The target is a t-SNARE coiled-coil homology domain-containing protein.

Target sequence: MAELQMLLEEEIPAGKRALVESYQNLSRVAEYCENNYVQAQDKKKALEETKAYTTQSLASVAYQINALANNVLQLLDIQASQLRRMESSINHISQEKYFRLVWEALHFL

Starting antibody Fv, with heavy (HC) and light (LC) chains each numbered sequentially: VH: QITLKESGPTLVKPTQTLTLTCTFSGFSLTFAGVLVSWIRQPPGKALEWLALIDYNDDKDNNPSLKSRLTVTKDTSKNQVVLTMTNMDPVDTATYYCARWKESGSRVYWGQGTLVTVSS VL: DIQMTQSPSSLSTSVGDRVTITCRASQGIILNLAWYQQKPGKAPKLLIYEAPRLESGVASRFSGSGSGTDFTFTISSLQPEDVATYFCQQYQQLPLTFGQGTKLEIK

Structure prediction before any mutation:
């Protein structure tokens, strides 16, 4: 129960915010890489750095998407488990009532 | 209401192995996208990162200490454990665990535990 | 390793004054810089991340700017409760590294 609330109210919303912030930062990364290339004395080294930063930025976004997806899947798994426990509790109550009614009927005959 | 609490010995003799445990409250180690780090701060000095472990059990240690450090995770106990071998008086510091994300936001620190290394 | 050089090492100023602290990285870290506040005997508290972004629940008098290698932390109007040591930290690459700190005092 506490884990469901933490995922729903904090972790998943925070993951969404982090993705939005990463999206907004992509243009800043591009601007940084362009300026770094224009000002570099070694253009080949600057291009290799741009490739690395681009790869790192995409990997970071992919990591955050994966993390968010896994937290959503964990939320769904917790909900599925809660539904199974609710179903079992309902079945137990129904079975208890049925057994008691049968038992009472047998004793009144 | 996320909190972290470091526990372990406060006094260790030189050459002994230090084991520190970080216990989480208000957060599950099964949640994705979170990194747990150990950081230390010698009295009056700068913070030094020691090691991290992420939700996928991927680990990294500070290269300057990497052969001395082991970090492990027990999700069933909501705990992360740091082991540091061959302690020396220069390792005297306050040891923190911290939870953070790659984005740099939502960082939570434990209160810290002072570990003194002396004979 | 990325070394973080912070300036000044200490600063004494008056309530209401503008405070500026700088942090320089030994190589480019794009925007992956955080600023922390630490009071004696306490753990660091995150104030700013991704260079200019204010952490939730942090007072708006705190701000950050910069990119690449040169970063600035500003308190627009110093308050008495802001007496602390302030650190920058890069998280562009491992090992994670911290500035040496700036001790801020009120004269």
């Amino acid at each position: 129960m506490a884990e469901l609330q933490m995922l729903l109210e904090e972790e998943i919303p925070a993951g969404k915010r982090a993705l939005v912030e990463s999206y907004q930062n992509l243009s800043r990364v591009a601007e940084y890489c362009e300026n770094n290339y224009v000002q570099a004395q070694d253009k080949k080294k600057a291009l290799e750095e741009t490739k690395a930063y681009t790869t790192q930025s995409l990997a970071s976004v992919a990591y955050q998407i994966n993390a968010l997806a896994n937290n959503v899947l964990q939320l769904l798994d917790i909900q599925a488990s809660q539904l199974r426990r609710m179903e079992s509790s309902i079945n137990h109550i129904s079975q208890e009532k049925y057994f008691r009614l049968v038992w009472e009927a047998l004793h009144f005959l | 209401q996320i909190t972290l609490k470091e526990s372990g010995p406060t006094l260790v003799k030189p050459t002994q192995t230090l084991t520190l445990t970080c216990t989480f409250s208000g957060f599950s180690l099964t949640f994705a996208g979170v990194l747990v780090s150990w950081i230390r701060q010698p009295p009056g000095k700068a913070l030094e990162w020691l090691a991290l472990i992420d939700y996928n059990d991927d680990k990294d240690n500070n290269p300057s200490l990497k052969s001395r450090l082991t970090v492990t995770k027990d999700t069933s106990k909501n705990q992360v454990v740091l082991t540091m071998t061959n302690m020396d008086p220069v390792d005297t510091a306050t040891y923190y665990c911290a939870r953070w994300k790659e984005s740099g936001s939502r960082v939570y620190w434990g209160q810290g535990t002072l570990v003194t290394v002396s004979s | 390793d990325i070394q973080m050089t912070q300036s000044p090492s200490s600063l004494s100023t008056s309530v209401g004054d503008r405070v500026t602290i700088t942090c320089r990285a030994s190589q480019g870290i794009i925007l992956n810089l955080a600023w922390y506040q630490q009071k004696p005997g306490k753990a660091p508290k995150l104030l700013i991340y991704e260079a200019p972004r204010l952490e939730s629940g942090v007072a708006s008098r705190f701000s950050g700017s910069g990119s690449g290698t040169d970063f600035t932390f500003t308190i627009s109007s110093l308050q008495p409760e802001d007496v602390a040591t302030y650190f920058c930290q890069q998280y562009q690459q491992l090992p994670l590294t911290f500035g040496q700190g700036t001790k801020l005092e009120i004269k």

Every structure and effect on binding described here comes from computation rather than experiment.

## Variant 1: LC Tyr49

Problem: Is LC Tyr49 to Asp an upgrade?

Solution: No, it is predicted to be more of a sidegrade. This framework tyrosine only grazes target Glu21, and the shorter aspartate makes no lasting contact, so there seems little to lose or gain. The starting design remains the parent sequence, the one on which the next variant is built.

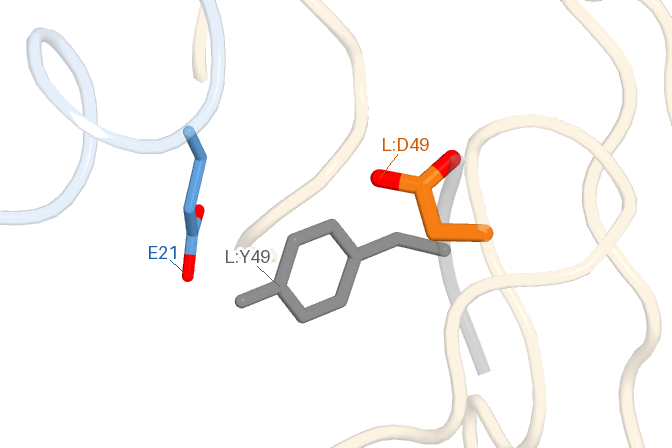
LC Tyr49 to Asp near target Glu21, with the old side chain in gray, the new one in orange and the target in blue. Each close-up shows one of several predicted models, with close polar atoms joined by dashes; the description keeps to bonds found in a majority of the models.

## Variant 2: HC Asp54

Problem: What is the call on HC Asp54 to Phe: keep, cut, or indifferent?

Solution: Cut; predicted binding worsens. The CDR-H2 aspartate lightly touches target Tyr63. Phenylalanine could in principle stack against that ring, but the variant cannot be placed reliably on the target. The loop may need a small or polar residue here.

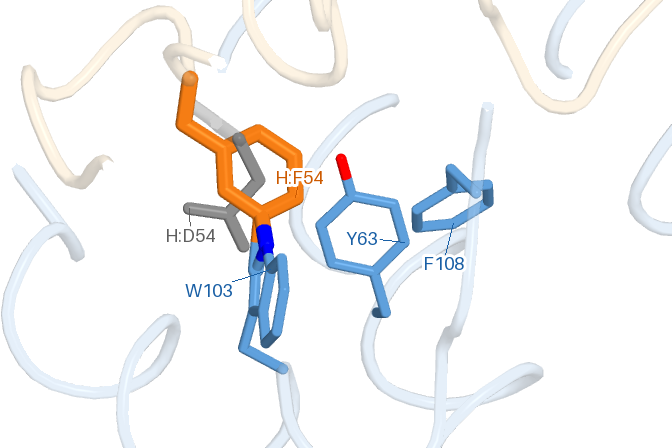
HC Asp54 to Phe, with target Tyr63, Trp103 and Phe108.

## Variant 3: HC Phe31

Problem: Does HC Phe31 to Tyr favor or disfavor binding?

Solution: It strongly disfavors predicted binding. This CDR-H1 ring nestles among target Glu3, Met6, Leu7, Glu11 and Gln74, bridging two helical stretches. Tyrosine adds only a hydroxyl, yet no convincing bound arrangement emerges. That polar group may be costly to bury near the hydrophobic methionine and leucine.

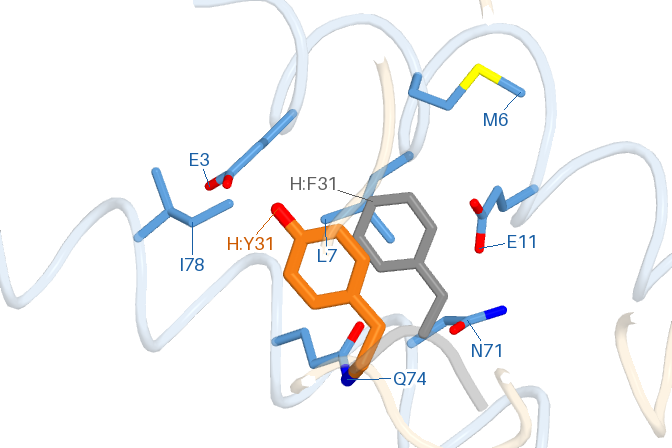
HC Phe31 to Tyr among target Glu3, Met6, Leu7, Glu11 and Gln74.

## Variant 4: HC Gly33

Problem: Assume HC Gly33 to Tyr is introduced. Is binding predicted to drop?

Solution: Yes, it is predicted to drop steeply. The CDR-H1 glycine brushes target Tyr63 and Ala67, whereas the tyrosine variant has no dependable placement. Having no side chain probably lets the loop lie close to the helix, leaving little room for a ring.

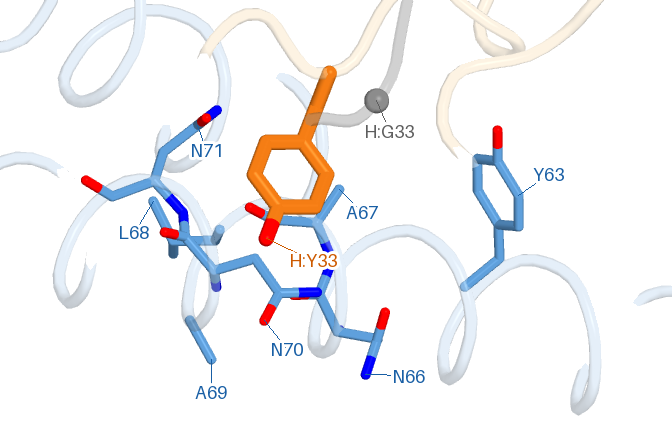
HC Gly33 to Tyr, laid onto the parent's pose, near target Tyr63, Asn66, Ala67 and Asn70.

## Variant 5: HC Arg106

Problem: What does HC Arg106 to Gly do to binding?

Solution: It strengthens predicted binding, and this variant becomes the parent sequence. Neither residue at this CDR-H3 position holds a steady contact with the target, but nearby HC Glu102 gains a hydrogen bond to target Gln64. The benefit therefore looks indirect: removing the long, charged side chain may let the loop settle differently.

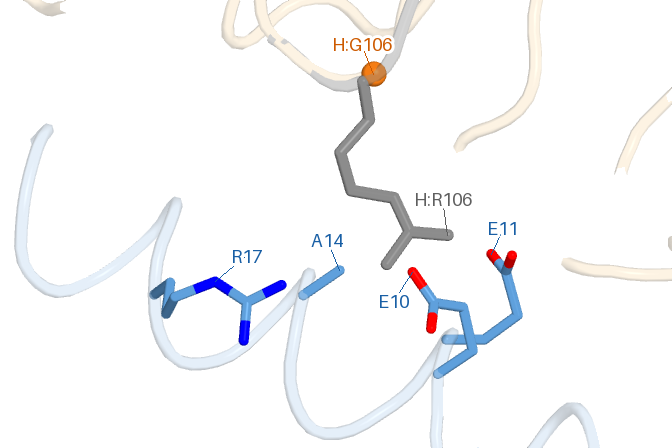
HC Arg106 to Gly, with target Glu10, Glu11, Ala14 and Arg17.

## Variant 6: LC Ile30

Problem: Is LC Ile30 to Trp an upgrade?

Solution: No, it is a large predicted downgrade. The CDR-L1 isoleucine rests on a hydrophobic patch formed by target Val29, Tyr32 and Tyr53. Tryptophan is also hydrophobic, but it leaves the docking uncertain, which suggests that its broad double ring is the wrong size or shape.

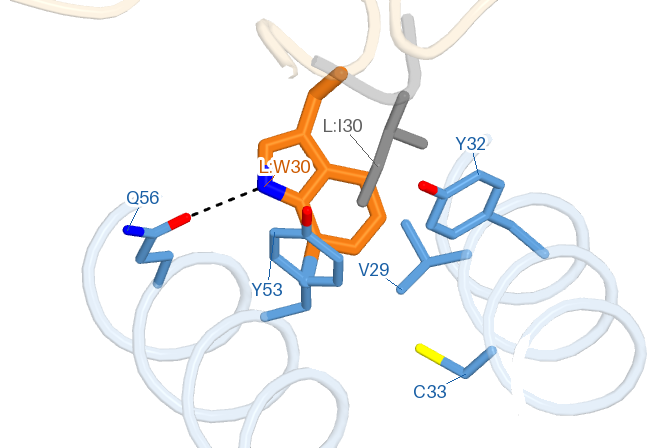
LC Ile30 to Trp beside target Val29, Tyr32 and Tyr53.

## Variant 7: HC Ser28 and Ala32

Problem: Make a call on HC Ser28 to Arg together with HC Ala32 to Tyr: keep, cut, or indifferent?

Solution: Cut; computed binding worsens greatly. In the parent's CDR-H1, the serine only skims target Glu3, while the alanine sits against target Ala67 and hydrogen-bonds through its backbone to target Asn71. The variant yields no trustworthy complex. Crowding at the alanine's site is plausible, but the effects of the two changes cannot be separated.

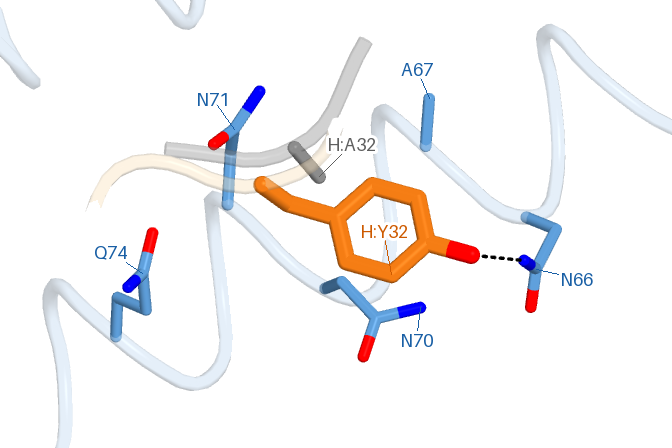
HC Ala32 to Tyr, with target Asn66, Ala67, Asn70, Asn71 and Gln74.

## Variant 8: HC Phe31

Problem: Does HC Phe31 to Asn favor or disfavor binding?

Solution: It heavily disfavors modelled binding. A small polar amide is unlikely to replace the ring's broad packing around target Met6 and Leu7, and the binder finds no well-defined position. Taken with the tyrosine result, this suggests a need for a side chain that is both large and nonpolar.

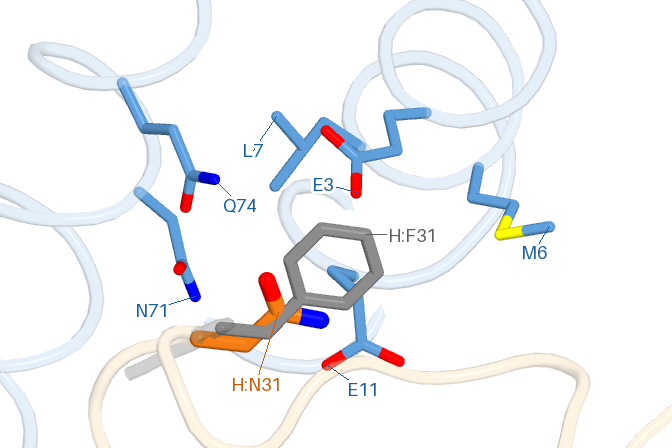
HC Phe31 to Asn, superimposed on the parent's pose, among target Glu3, Met6, Leu7, Glu11 and Gln74.

## Variant 9: HC Leu35 and LC Tyr49

Problem: Assume HC Leu35 to Ile and LC Tyr49 to Ala are introduced together. Is binding predicted to drop?

Solution: Yes, it is predicted to drop. In CDR-H1, leucine and isoleucine both just reach target Tyr63. In the current parent, LC Tyr49 packs against and hydrogen-bonds to target Glu21; alanine does neither.

Hydrogen bonds also vanish from HC Glu102 to target Gln64, from the LC Gly28 backbone to target Tyr53, and from LC Arg53 to target Gln24. These losses probably outweigh new packing of LC Ser67 against target Tyr32, though neither change can be blamed alone.

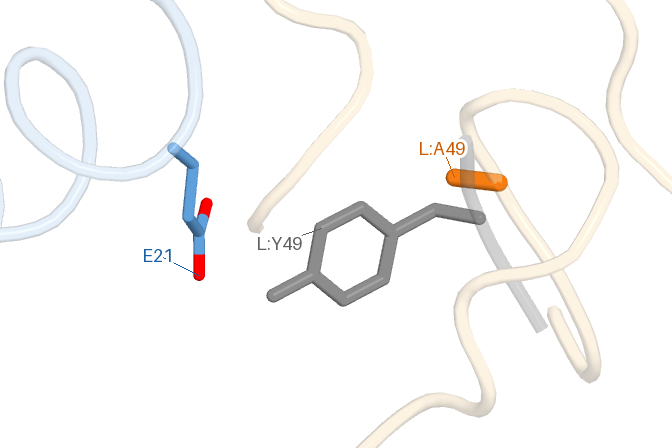
LC Tyr49 to Ala beside target Glu21.

## Variant 10: HC Glu102

Problem: What does HC Glu102 to Tyr do to binding?

Solution: It sharply weakens predicted binding. This CDR-H3 glutamate hydrogen-bonds to target Ser60 and Gln64 while lying against Ser60 and Tyr63. The variant's structure is too uncertain to assign contacts, but a rigid phenol presumably cannot mimic a carboxylate accepting hydrogen bonds at the end of a flexible chain.

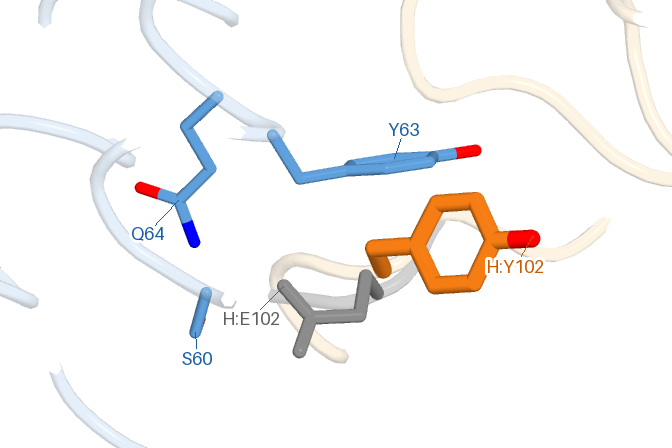
HC Glu102 to Tyr, overlaid on the parent's pose, with target Ser60, Tyr63 and Gln64.

## Variant 11: HC Tyr55

Problem: Is HC Tyr55 to His an upgrade?

Solution: No, the prediction is a severe downgrade. The CDR-H2 tyrosine leans on target Tyr63 and Ala67 and hydrogen-bonds to target Asn66. With histidine, no clear binding mode appears. Its smaller, more polar ring may lack the reach to fill both roles.

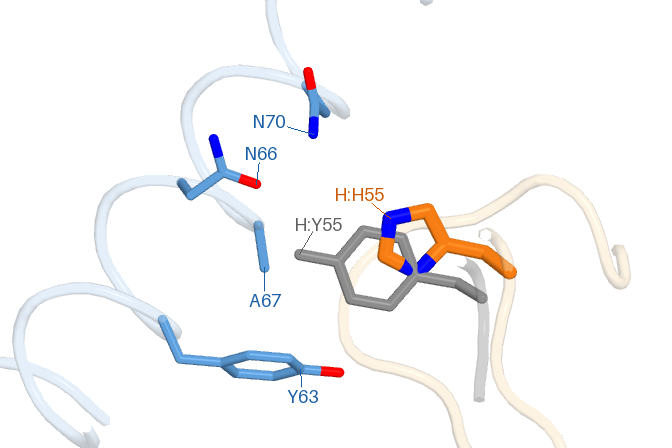
HC Tyr55 to His near target Tyr63, Asn66, Ala67 and Asn70.

## Variant 12: HC Ala32

Problem: What is the call on HC Ala32 to Asn: keep, cut, or indifferent?

Solution: Cut; binding is expected to be far worse. The nearby target asparagines might seem good partners for an amide, but no reliable complex results. Alanine's methyl group likely fits against target Ala67 while keeping the backbone close enough to bond with target Asn71.

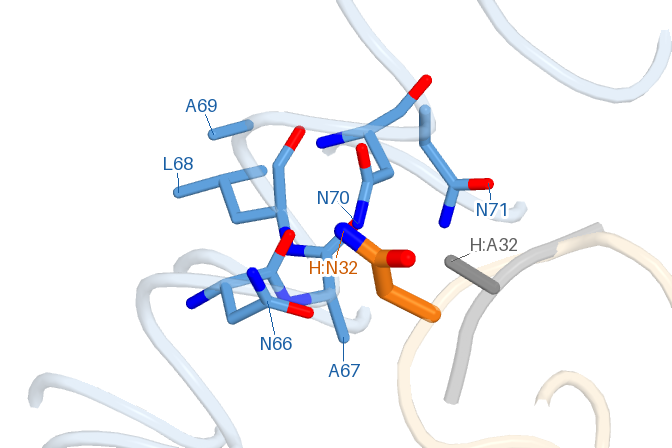
HC Ala32 to Asn, laid onto the parent's pose, near target Asn66, Ala67, Asn70 and Asn71.

## Variant 13: HC Ala32

Problem: Does HC Ala32 to His favor or disfavor binding?

Solution: It is predicted to disfavor binding strongly. The fit against target Ala67 and Asn71 again gives way to an unresolved placement. Every variant that enlarges this alanine, whether with an amide or a ring, fares much worse, which points to limited space.

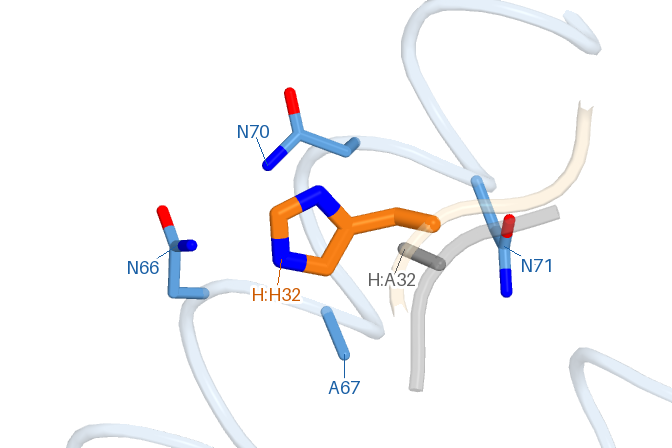
HC Ala32 to His, with target Asn66, Ala67, Asn70 and Asn71.

## Variant 14: HC Gly106 and LC Leu31

Problem: Assume HC Gly106 to Asn and LC Leu31 to Phe are both introduced. Is binding predicted to drop?

Solution: No, it is predicted to rise, and both changes enter the parent sequence. In CDR-L1, phenylalanine keeps leucine's packing against target Asn25 and Arg28 and extends it to Val29. In CDR-H3, asparagine grazes target Ala14, where glycine has no stable contact.

The LC Glu50 backbone also gains a hydrogen bond to target Arg28. Meanwhile, HC Glu102 stops packing against target Ser60, LC Ile30 leaves target Val29, and LC Gly28 loses its backbone bond to target Tyr53. A flat ring may cover this helix better, but either change could account for the gain.

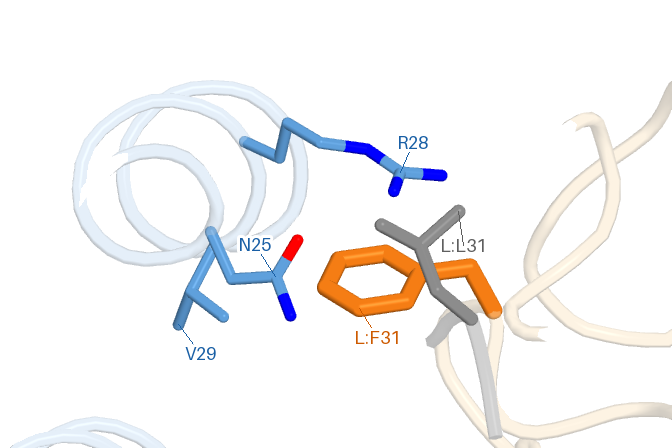
LC Leu31 to Phe beside target Asn25, Arg28 and Val29.

## Variant 15: HC Trp100

Problem: What does HC Trp100 to Met do to binding?

Solution: It strengthens computed binding and is carried into the parent sequence. Neither side chain at this CDR-H3 position steadily touches the target. Elsewhere, HC Ile2 gains packing against target Glu10, but HC Thr30 and Tyr55 lose hydrogen bonds to target Gln74 and Asn66, respectively, and HC Lys101 loses its salt bridge to target Glu11. These contacts do not explain the improvement.

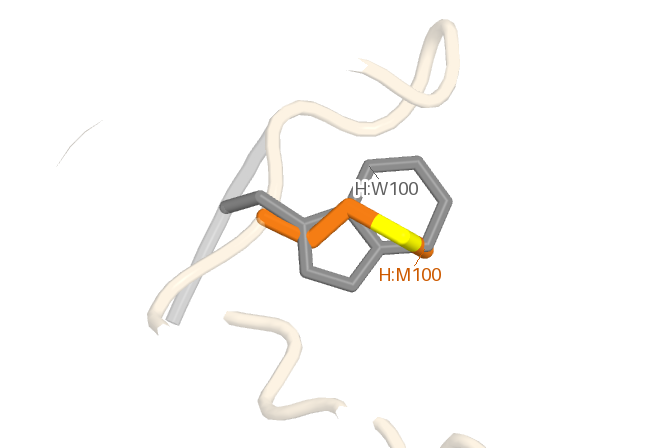
HC Trp100 to Met, with no target residue close enough to be drawn.

## Variant 16: LC Gln92

Problem: Is LC Gln92 to Phe an upgrade?

Solution: No, it is a predicted downgrade. The CDR-L3 glutamine hydrogen-bonds to target Gln56, whereas phenylalanine rests against target Tyr53. HC Ile2 also loses its contact with target Glu10. The aromatic packing apparently does not repay the loss of a well-matched pair of amides.

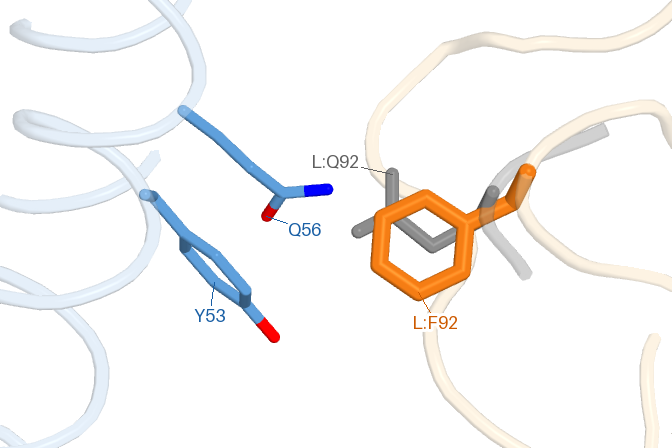
LC Gln92 to Phe near target Tyr53 and Gln56.

## Variant 17: HC Leu35

Problem: Make a call on HC Leu35 to Tyr: keep, cut, or indifferent?

Solution: Indifferent; predicted binding is flat, so the parent sequence keeps leucine. Tyrosine turns a glancing contact with target Tyr63 into fuller packing, and HC Thr30 regains a hydrogen bond to target Gln74. The contacts do not show why these gains bring no net benefit.

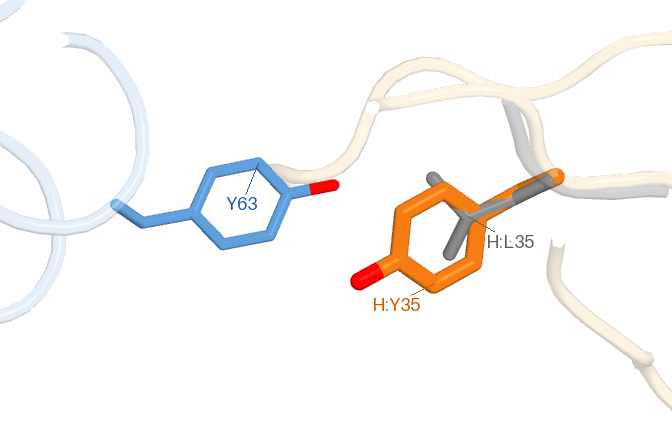
HC Leu35 to Tyr beside target Tyr63.

## Variant 18: HC Glu102 and LC Gln92

Problem: Does HC Glu102 to Tyr combined with LC Gln92 to Met favor or disfavor binding?

Solution: It greatly disfavors predicted binding. Tyrosine still lies against target Tyr63 but loses the hydrogen bond to target Gln64, and methionine trades the bond to target Gln56 for packing against target Tyr53.

HC Thr30 and Lys101 recover their links to target Gln74 and Glu11, while HC Ile2 leaves target Glu10. The tyrosine is a likely contributor, given its effect alone in an earlier parent, but the methionine's share is unknown.

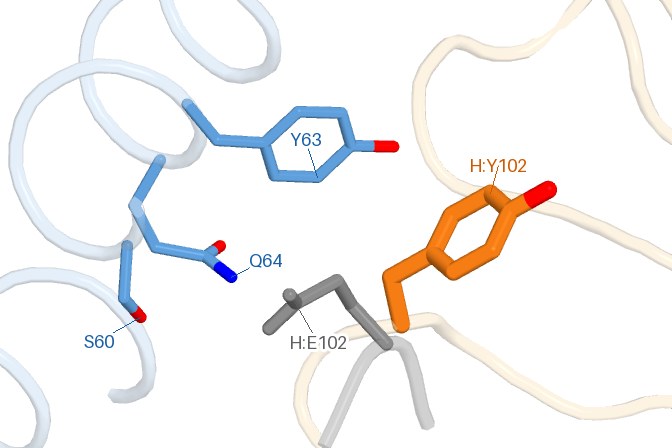
HC Glu102 to Tyr, with target Ser60, Tyr63 and Gln64.

## What the predictions favor

The best design is variant 15, whose predicted binding is far better than that of the start. It carries HC Trp100 to Met, HC Arg106 to Asn (by way of Gly) and LC Leu31 to Phe, and its interface is modelled with moderate confidence.

Final sequence: VH: QITLKESGPTLVKPTQTLTLTCTFSGFSLTFAGVLVSWIRQPPGKALEWLALIDYNDDKDNNPSLKSRLTVTKDTSKNQVVLTMTNMDPVDTATYYCARMKESGSNVYWGQGTLVTVSS VL: DIQMTQSPSSLSTSVGDRVTITCRASQGIIFNLAWYQQKPGKAPKLLIYEAPRLESGVASRFSGSGSGTDFTFTISSLQPEDVATYFCQQYQQLPLTFGQGTKLEIK

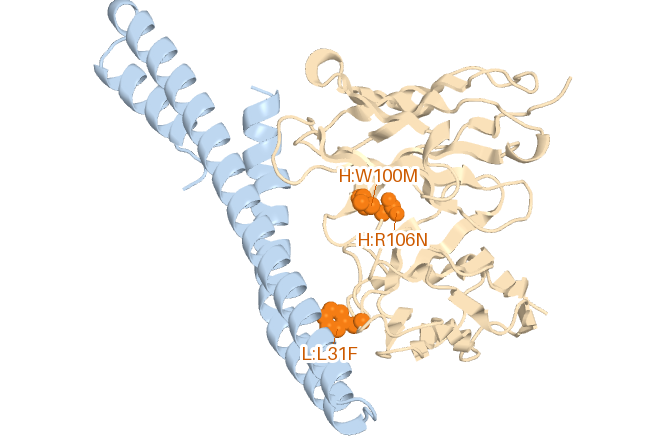
The whole final complex, with the target pale blue, the binder pale orange and side chains that differ from the start as orange spheres.

The predictions favor closely fitted nonpolar side chains: HC Phe31 against target Met6 and Leu7, LC Ile30 against target Tyr32 and Tyr53, and probably LC Phe31 along target Asn25, Arg28 and Val29. Beside target Ala67, they favor the very small HC Ala32 and Gly33.

Polar partners complete the interface. HC Arg99 supplies a positive charge for target Glu11, HC Glu102 a carboxylate for target Gln64, and LC Gln92 an amide for target Gln56. HC Tyr108 bonds to target Glu10, while LC Tyr49, Glu50 and Arg53 bond along the target helix from Glu21 to Arg28. HC Asp54 and Tyr55 also outperform the replacements tried, although neither is a main contact in the final model.

The predictions argue against adding polarity at HC position 31, adding bulk at HC positions 32 and 33 or LC position 30, and exchanging the hydrogen bonds of HC Glu102 or LC Gln92 for packing. At HC positions 100 and 106, which make little direct contact, they favor residues smaller than the starting tryptophan and arginine.